Fitting a helical minibinder to an anti-sigma factor antagonist

A binder at this site must cover exposed hydrophobic side chains without burying the polar and charged groups around them unpaired. The target is an anti-sigma factor antagonist from Gammaproteobacteria, and the binder is a 66-residue pair of helices joined by a loop. All structures here are predicted, and every effect comes from comparing modelled interfaces, not from experiment.

Target sequence: MTIQSQLDTSNKQLTIHVGQRFDFRVHREFRDCYTSTDGANSTYVINLENTTYMDSSALGMLLLLREHSGGETSRLILRKVKPELMKILRISNFDQLFTIENG

Starting binder: SLKEKVDSLHSQLQQVDAELQEAIESAIANGLDDDPDVKREIARLMREFKRLLKAYDEASDAYEAQ

The two are predicted to dock like this:
């Protein structure tokens, strides 16, 4: 499943929709969604509605996005995270680095 | 060569990814997902993976551009 993204330039918001698997196979596609954005003072939404699997490499990919965003100067949101993915996110402290939002 | 650098970084990524995946899977299996020492080690491995992934991307882009 390919990654899809929408850029709202008026609100400086990038939404990235990840497919069923969030692992290293999609890293180039994921990176290409955000590398052309300004980085700072933006909102990055990662929609995981369709994602049933993610591994440790996905965590690294999210950390690179956070670095691109300037960290605290941007809003970083993980949206519609399925319950089976919450343990990997908690053990890696991503609930402290990203806002986990189900609505 | 740039190709050798890309291949070396890819190999290093695979090694750290395996260590990180094992650490996460072991912690979950043992009910240690809230243990601060375990979380600290996972954070260390994640920072290493991120560093290597950034280096890999830069080397890969340079190789494809030549």
């Amino acid at each position: 499943m390919t990654i899809q993204s929408q850029l709202d330039t008026s609100n400086k918001q990038l939404t990235i929709h990840v497919g069923q698997r969030f692992d290293f196979r999609v890293h180039r596609e994921f990176r290409d969604c955000y590398t052309s954005t300004d980085g700072a003072n933006s909102t990055y939404v990662i929609n995981l509605e369709n994602t049933t699997y993610m591994d440790s490499s996905a965590l690294g990919m999210l950390l690179l996005l956070r670095e691109h965003s300037g960290g605290e100067t941007s809003r970083l949101i993980l949206r519609k995270v399925k319950p089976e993915l919450m343990k990997i996110l908690r053990i890696s402290n991503f609930d402290q680095l990203f806002t986990i939002e189900n609505g | 060569s740039l190709k050798e650098k890309v291949d070396s970084l890819h190999s290093q990524l695979q090694q750290v990814d395996a260590e990180l995946q094992e650490a996460i899977e072991s912690a979950i299996a043992n009910g240690l997902d809230d243990d601060p020492d375990v979380k600290r080690e996972i954070a260390r491995l994640m920072r290493e993976f991120k560093r290597l992934l950034k280096a890999y991307d830069e080397a890969s882009d340079a190789y494809e551009a030549q």

On the target, F24, L59, L63, L64 and I91 offer nonpolar surface, while R28, R31, E67 and R90 offer charge. Each trial alters the template, the best design so far, at several positions at once, so individual effects can only be inferred. Substituted residues are always the binder's, and the partners they touch are the target's.

The first trial combines D33→I, F49→L and L53→I. D33, in the loop, rests on I91; in the second helix, F49 lies against S57 and G60, and L53 against F24, H27, M61 and L64. Computationally, the variant binds more favorably, and it becomes the template. I33 keeps the I91 contact, L49 only grazes the target, and I53 meets F24, G60 and L64. A hydrocarbon plausibly suits I91 better than a carboxylate does, though relief of crowding at position 49 may also count.

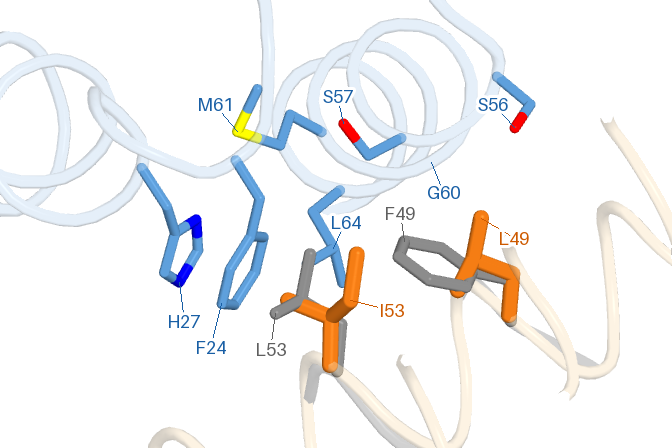
L53→I and F49→L near target F24, G60 and L64, with old side chains gray, new ones orange and target residues blue. In every panel, a dashed line is a polar contact in that particular model; the text goes by what most predictions agree on, which may be fewer bonds.

Next come L13→V, L49→Q and D57→E. L13, in the first helix, packs against F24, L49 makes little contact, and D57, in the second helix, hydrogen-bonds to H27 and forms a salt bridge with R31. Engagement likely fades sharply. The binder adopts a different pose, with V13 off the target, Q49 bonded to S56 and E57 paired with R25. The rearrangement obscures which substitution is responsible.

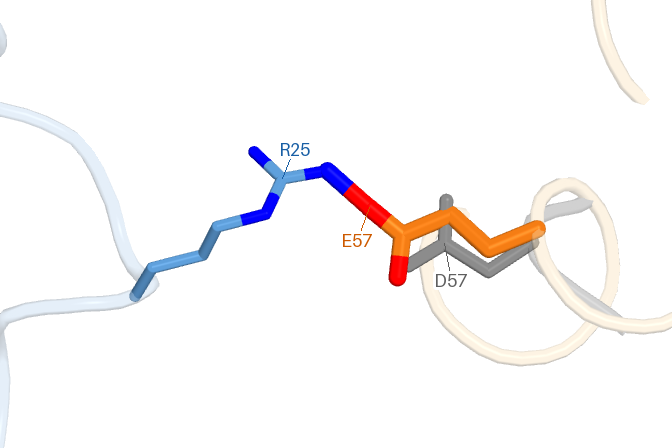
D57→E and target R25, with the old binder laid onto the new pose.

The third trial makes L13→M, I28→K and D57→S, whose original residues touch F24, K87, and H27 with R31, respectively. Affinity probably sinks below the template's. M13 still covers F24, but K28 hardly reaches the like-charged K87, and the new serine bonds to H27 without engaging R31. Both charge changes are plausible costs.

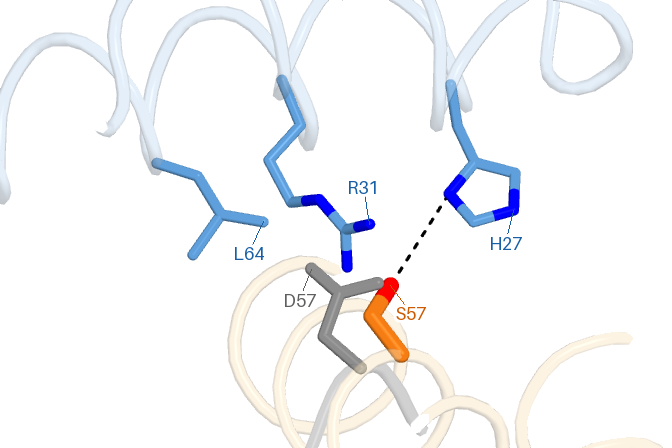
D57→S beside target H27 and R31.

D34→W, D57→Q and E64→Q remove acids that pair with R90, R31 and R28, respectively. The result is probably no different a binder, and the template stays. W34 lies against R90, Q57 keeps the H27 bond and rests on R31, and Q64 skims R28. Exposed salt bridges compete with water, so packing may substitute for them.

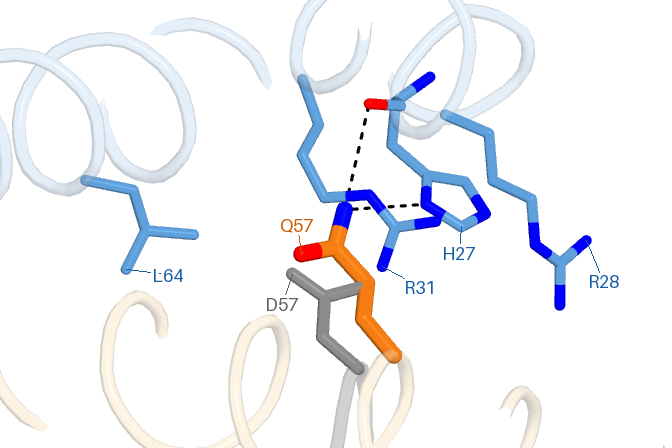
D57→Q among target H27, R28 and R31.

The fifth trial brings Q21→H, V38→L and M46→F. Q21 hydrogen-bonds to the side chain and backbone of S56, V38 brushes I91, and M46 sits against L63, S92 and F94. This binder is predicted to bind more weakly. H21 and L38 find no lasting partner, while F46 shifts toward S56 and L59. The lost S56 bonds or the rigid ring could be at fault.

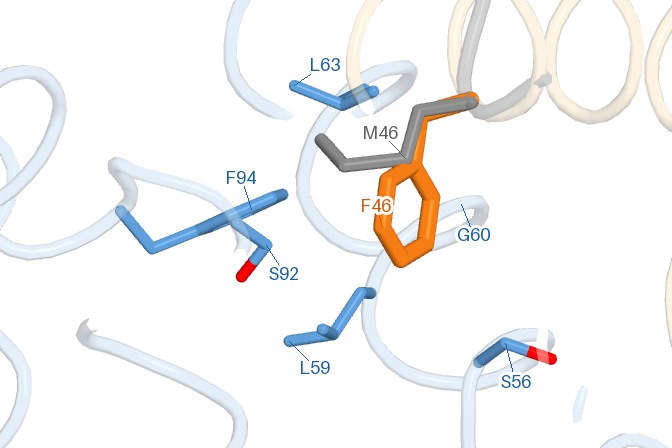
M46→F near target S56, L59, L63 and F94.

M46→H, D57→I and E64→V alter that same methionine and the acids paired with R31 and R28. In the model, binding is far less favorable. H46 bonds to S92 but leaves L63 and F94, I57 lies against H27 and R31 without polar bonds, and V64 loses touch. Polarity in a greasy patch, and hydrocarbon against polar partners, seem poor matches.

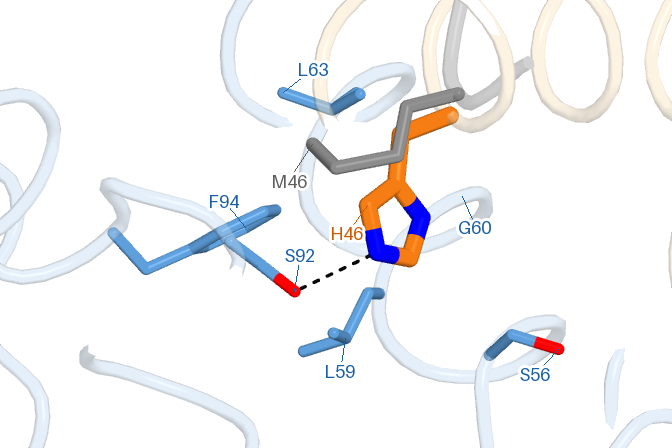
M46→H near target L59, L63, S92 and F94.

The seventh trial makes L13→D, I33→V and D61→H, at residues that cover F24, touch I91 and pair with R31, respectively. Engagement likely drops steeply. V33 retains I91, but D13 sets a charge against the F24 ring and H61 abandons R31. Stripping water from an unpaired carboxylate may be especially costly.

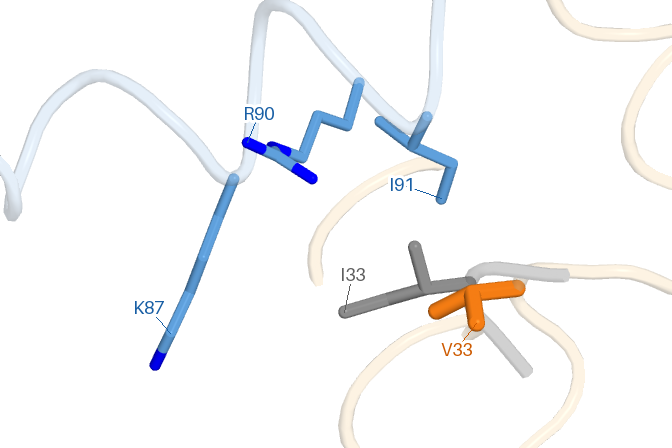
I33→V beside target K87, R90 and I91.

Q14→M, D17→T, I42→V and I53→L follow. Q14 has no stable partner, D17 bonds to S56 and S57 but lies near the acidic D55, I42 touches I91, and I53 meets F24, G60 and L64. Affinity probably rises, and all the substitutions pass into the template. M14 joins the packing on F24, T17 keeps a backbone bond to S56, V42 touches I91 and S92, and L53 spans H27, G60, M61 and L64. Better burial of F24 and relief of repulsion from D55 are reasonable explanations.

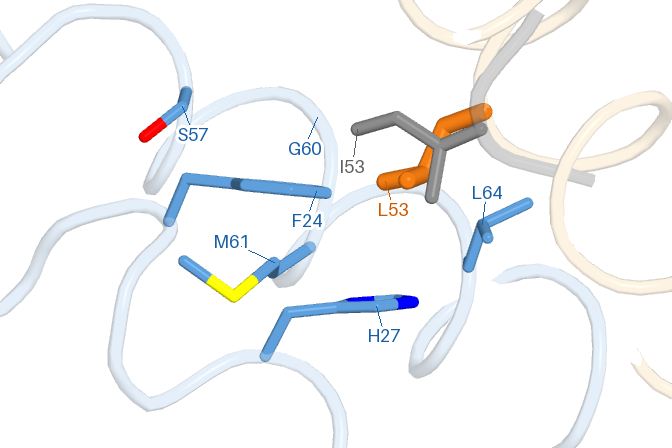
I53→L among target F24, H27, G60, M61 and L64.

The ninth trial combines K5→R, L49→Q and D57→E. K5 has no steady contact, L49 now rests on G60, and D57 holds H27 and R31. The variant is probably no stronger or weaker, and is not kept. R5 stays free, Q49 bonds to the backbone at S56 and G60, and E57 preserves both partners. The latter substitutions also appeared in the second trial, which casts suspicion on L13→V there, although the templates differ.

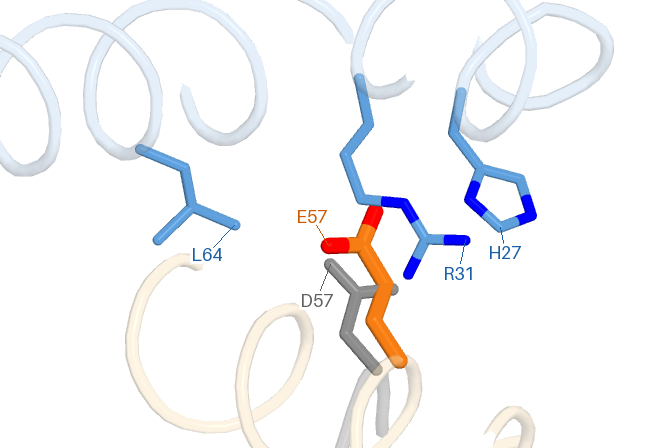
D57→E beside target H27 and R31.

Next are L13→N, K39→E, M46→I and K50→R. L13 covers F24, K39 bonds to N93 and the R90 backbone, M46 meets L63, S92 and F94, and K50 lies along L63 and L64 while pairing with E67. Predicted binding weakens. I46 keeps its neighbors and adds L59, but N13 leaves F24, E39 only brushes N93, and R50 retains just L63. The lost lysine bonds and F24 packing probably outweigh any gain.

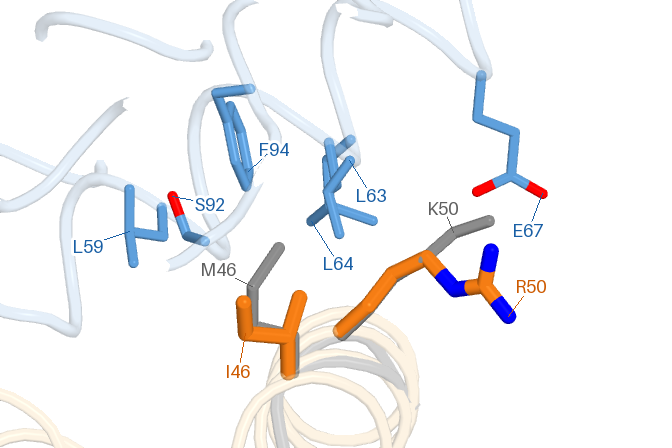
M46→I and K50→R near target L63, L64, E67 and F94.

D34→E, L53→E and E64→L change the partner of R90, the leucine seated on G60, M61 and L64, and the partner of R28. Computed binding is much less favorable. The pose shifts, E34 and L64 of the binder lose contact, and E53 turns to R31. A new salt bridge apparently cannot repay the loss of nonpolar packing and the other ion pairs.

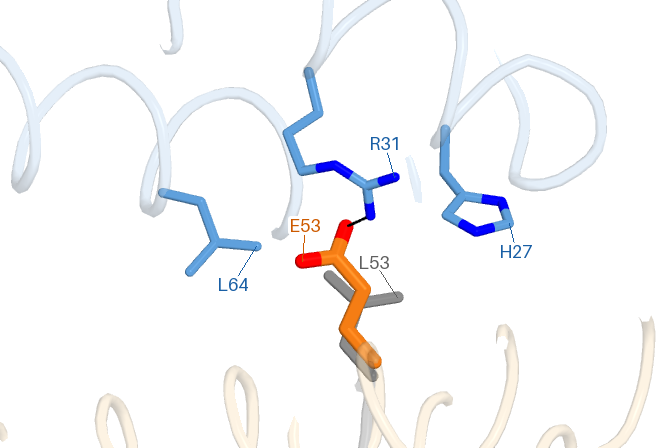
L53→E near target H27, R31 and L64, with the old binder laid onto the new pose.

The twelfth trial makes H10→Y, T17→S and L49→Q, whose original residues touch F24, S56 with S57, and G60, respectively. Engagement likely remains steady, and the template stands. Y10 still meets F24, S17 keeps the backbone bond to S56, and Q49 again bonds to the target's backbone. These positions appear to allow some latitude.

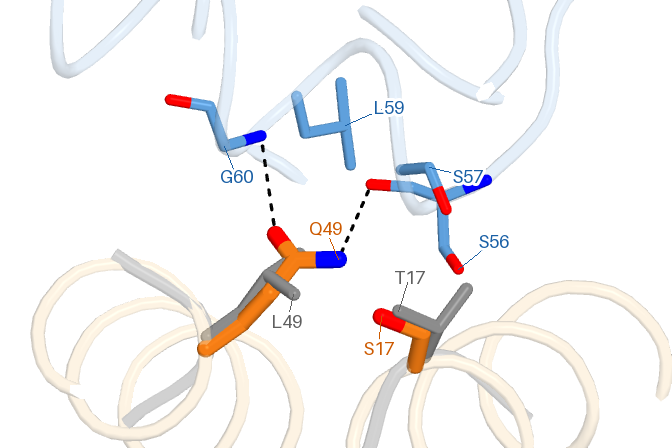
L49→Q and T17→S near target S56, S57 and G60.

M46→L, D57→E and S60→V come next. M46 meets L63, S92 and F94, D57 holds H27 and R31, and the binder's S60 hydrogen-bonds to R28. Affinity probably climbs above the template's, and this variant replaces it. L46 settles on L59 and L63, E57 keeps its polar bonds while reaching L64, and V60 only grazes R28. Since D57→E accompanied no gain in the ninth trial, the leucine's fit may matter more, though nothing separates it from the valine.

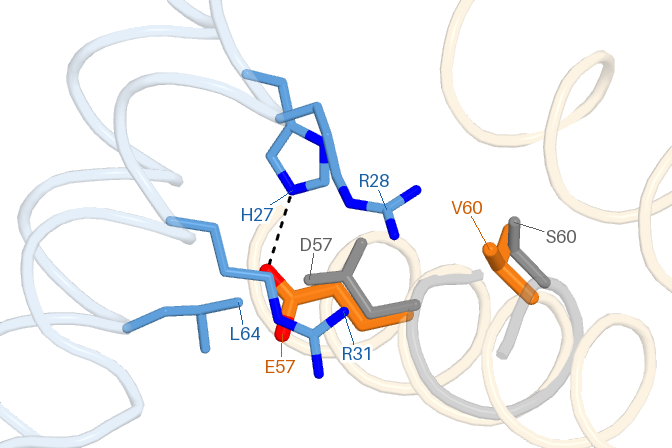
D57→E and S60→V near target H27, R28, R31 and L64.

The fourteenth trial makes L20→H, L46→Y, L53→I and K54→R. L20 rests on S56, L46 on L59 and L63, and L53 on H27, G60, M61 and L64; K54 pairs with E67. This is probably a weaker binder. Y46 extends to S92 and F94 and R54 keeps E67, but H20 scarcely touches S56, and I53 trades H27 and M61 for F24. Looser packing at position 20 or crowding by the tyrosine could explain it.

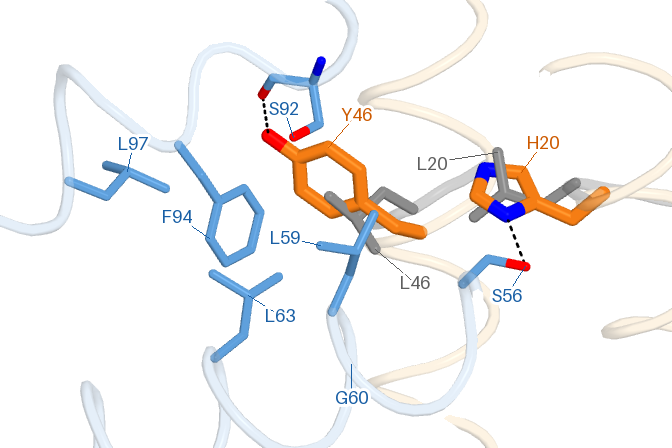
L46→Y and L20→H near target S56, L59, L63 and F94.

L49→F, K54→R and E57→Q alter residues that touch S56, pair with E67, and hold H27, R31 and L64, respectively. The variant is expected to bind less strongly. F49 presses on S57 and G60, the binder's L53 loses G60, and R54 keeps its pairing. Q57 retains the H27 bond but gives up the salt bridge and L64. Either the ring's bulk or the lost charge may be responsible.

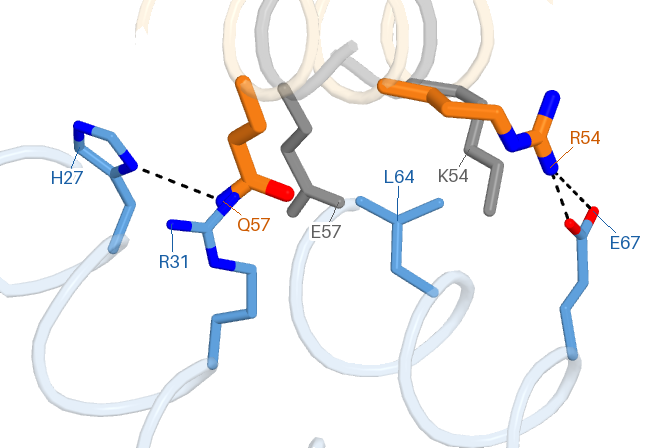
E57→Q and K54→R near target H27, R31, L64 and E67.

The sixteenth trial combines K39→T, L46→F, L53→Y and V60→M. K39 bonds to R90 and N93, the leucines cover the stretch from L59 to L64, and V60 skims R28. Modelled binding is far less favorable. T39 loses contact and the methionine adds little, while F46 reaches S92 and F94, and Y53 reaches F24 and bonds to the S57 backbone. Despite their wider contacts, the rings may fit poorly, compounding the loss of the lysine.

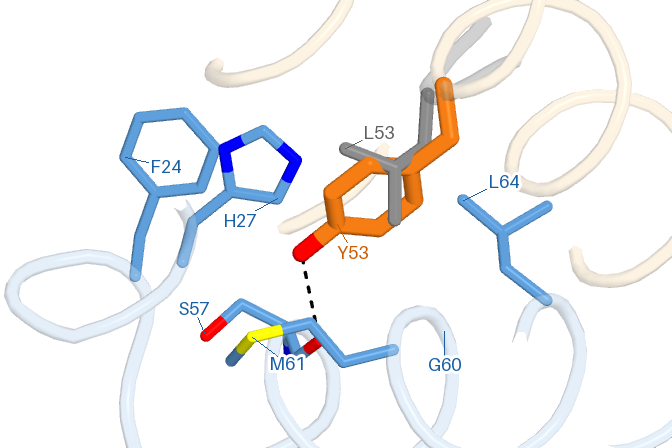
L53→Y among target F24, H27, S57, G60, M61 and L64.

Q21→D, K54→R and E57→Q change the residues bonded to S56, to E67, and to H27 and R31. Engagement likely holds level, leaving the template in place. D21 keeps the S56 bonds despite nearby D55, and R54 and Q57 behave as in the fifteenth trial. This points to L49→F as the liability there, unless D21 compensates here.

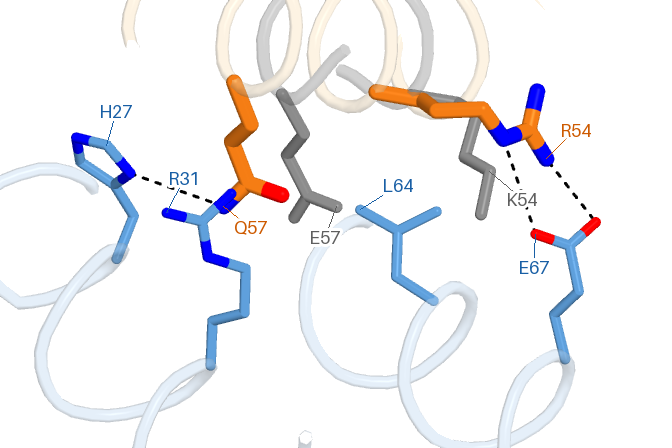
E57→Q and K54→R beside target H27, R31 and E67.

The best design comes from the thirteenth trial. It carries Q14→M, D17→T, D33→I, I42→V, M46→L, F49→L, D57→E and S60→V, with leucine restored at position 53, and is predicted to bind far better than the starting design, through a confidently modelled interface.

Final binder: SLKEKVDSLHSQLMQVTAELQEAIESAIANGLIDDPDVKREVARLLRELKRLLKAYEEAVDAYEAQ

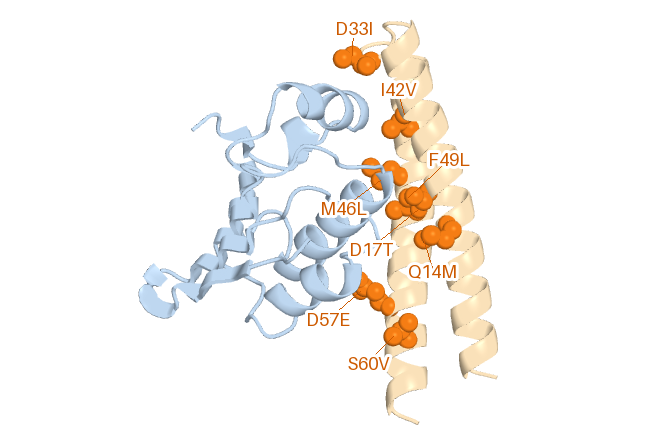
The final complex, with the target pale blue, the binder pale orange and side chains that differ from the start as orange spheres.

The predictions favor aliphatic side chains on the target's nonpolar patches: the binder's L13 and M14 on F24, I33 and V42 on I91, L46 on L59 and L63, and L53 on G60, M61 and L64. Around these, they favor a neutral residue at binder position 17, near the target's D55, hydrogen bonding from position 21 to S56, and lysines at 39 and 50 for N93 and E67. Position 57 seems to need a polar side chain that reaches both H27 and R31, with glutamate in the best design and glutamine tolerated, while D61 also pairs with R31. The predictions disfavor rings at binder positions 46, 49 and 53, charge at 13 or 53, and shortening L13, although each of these was tried only alongside other substitutions.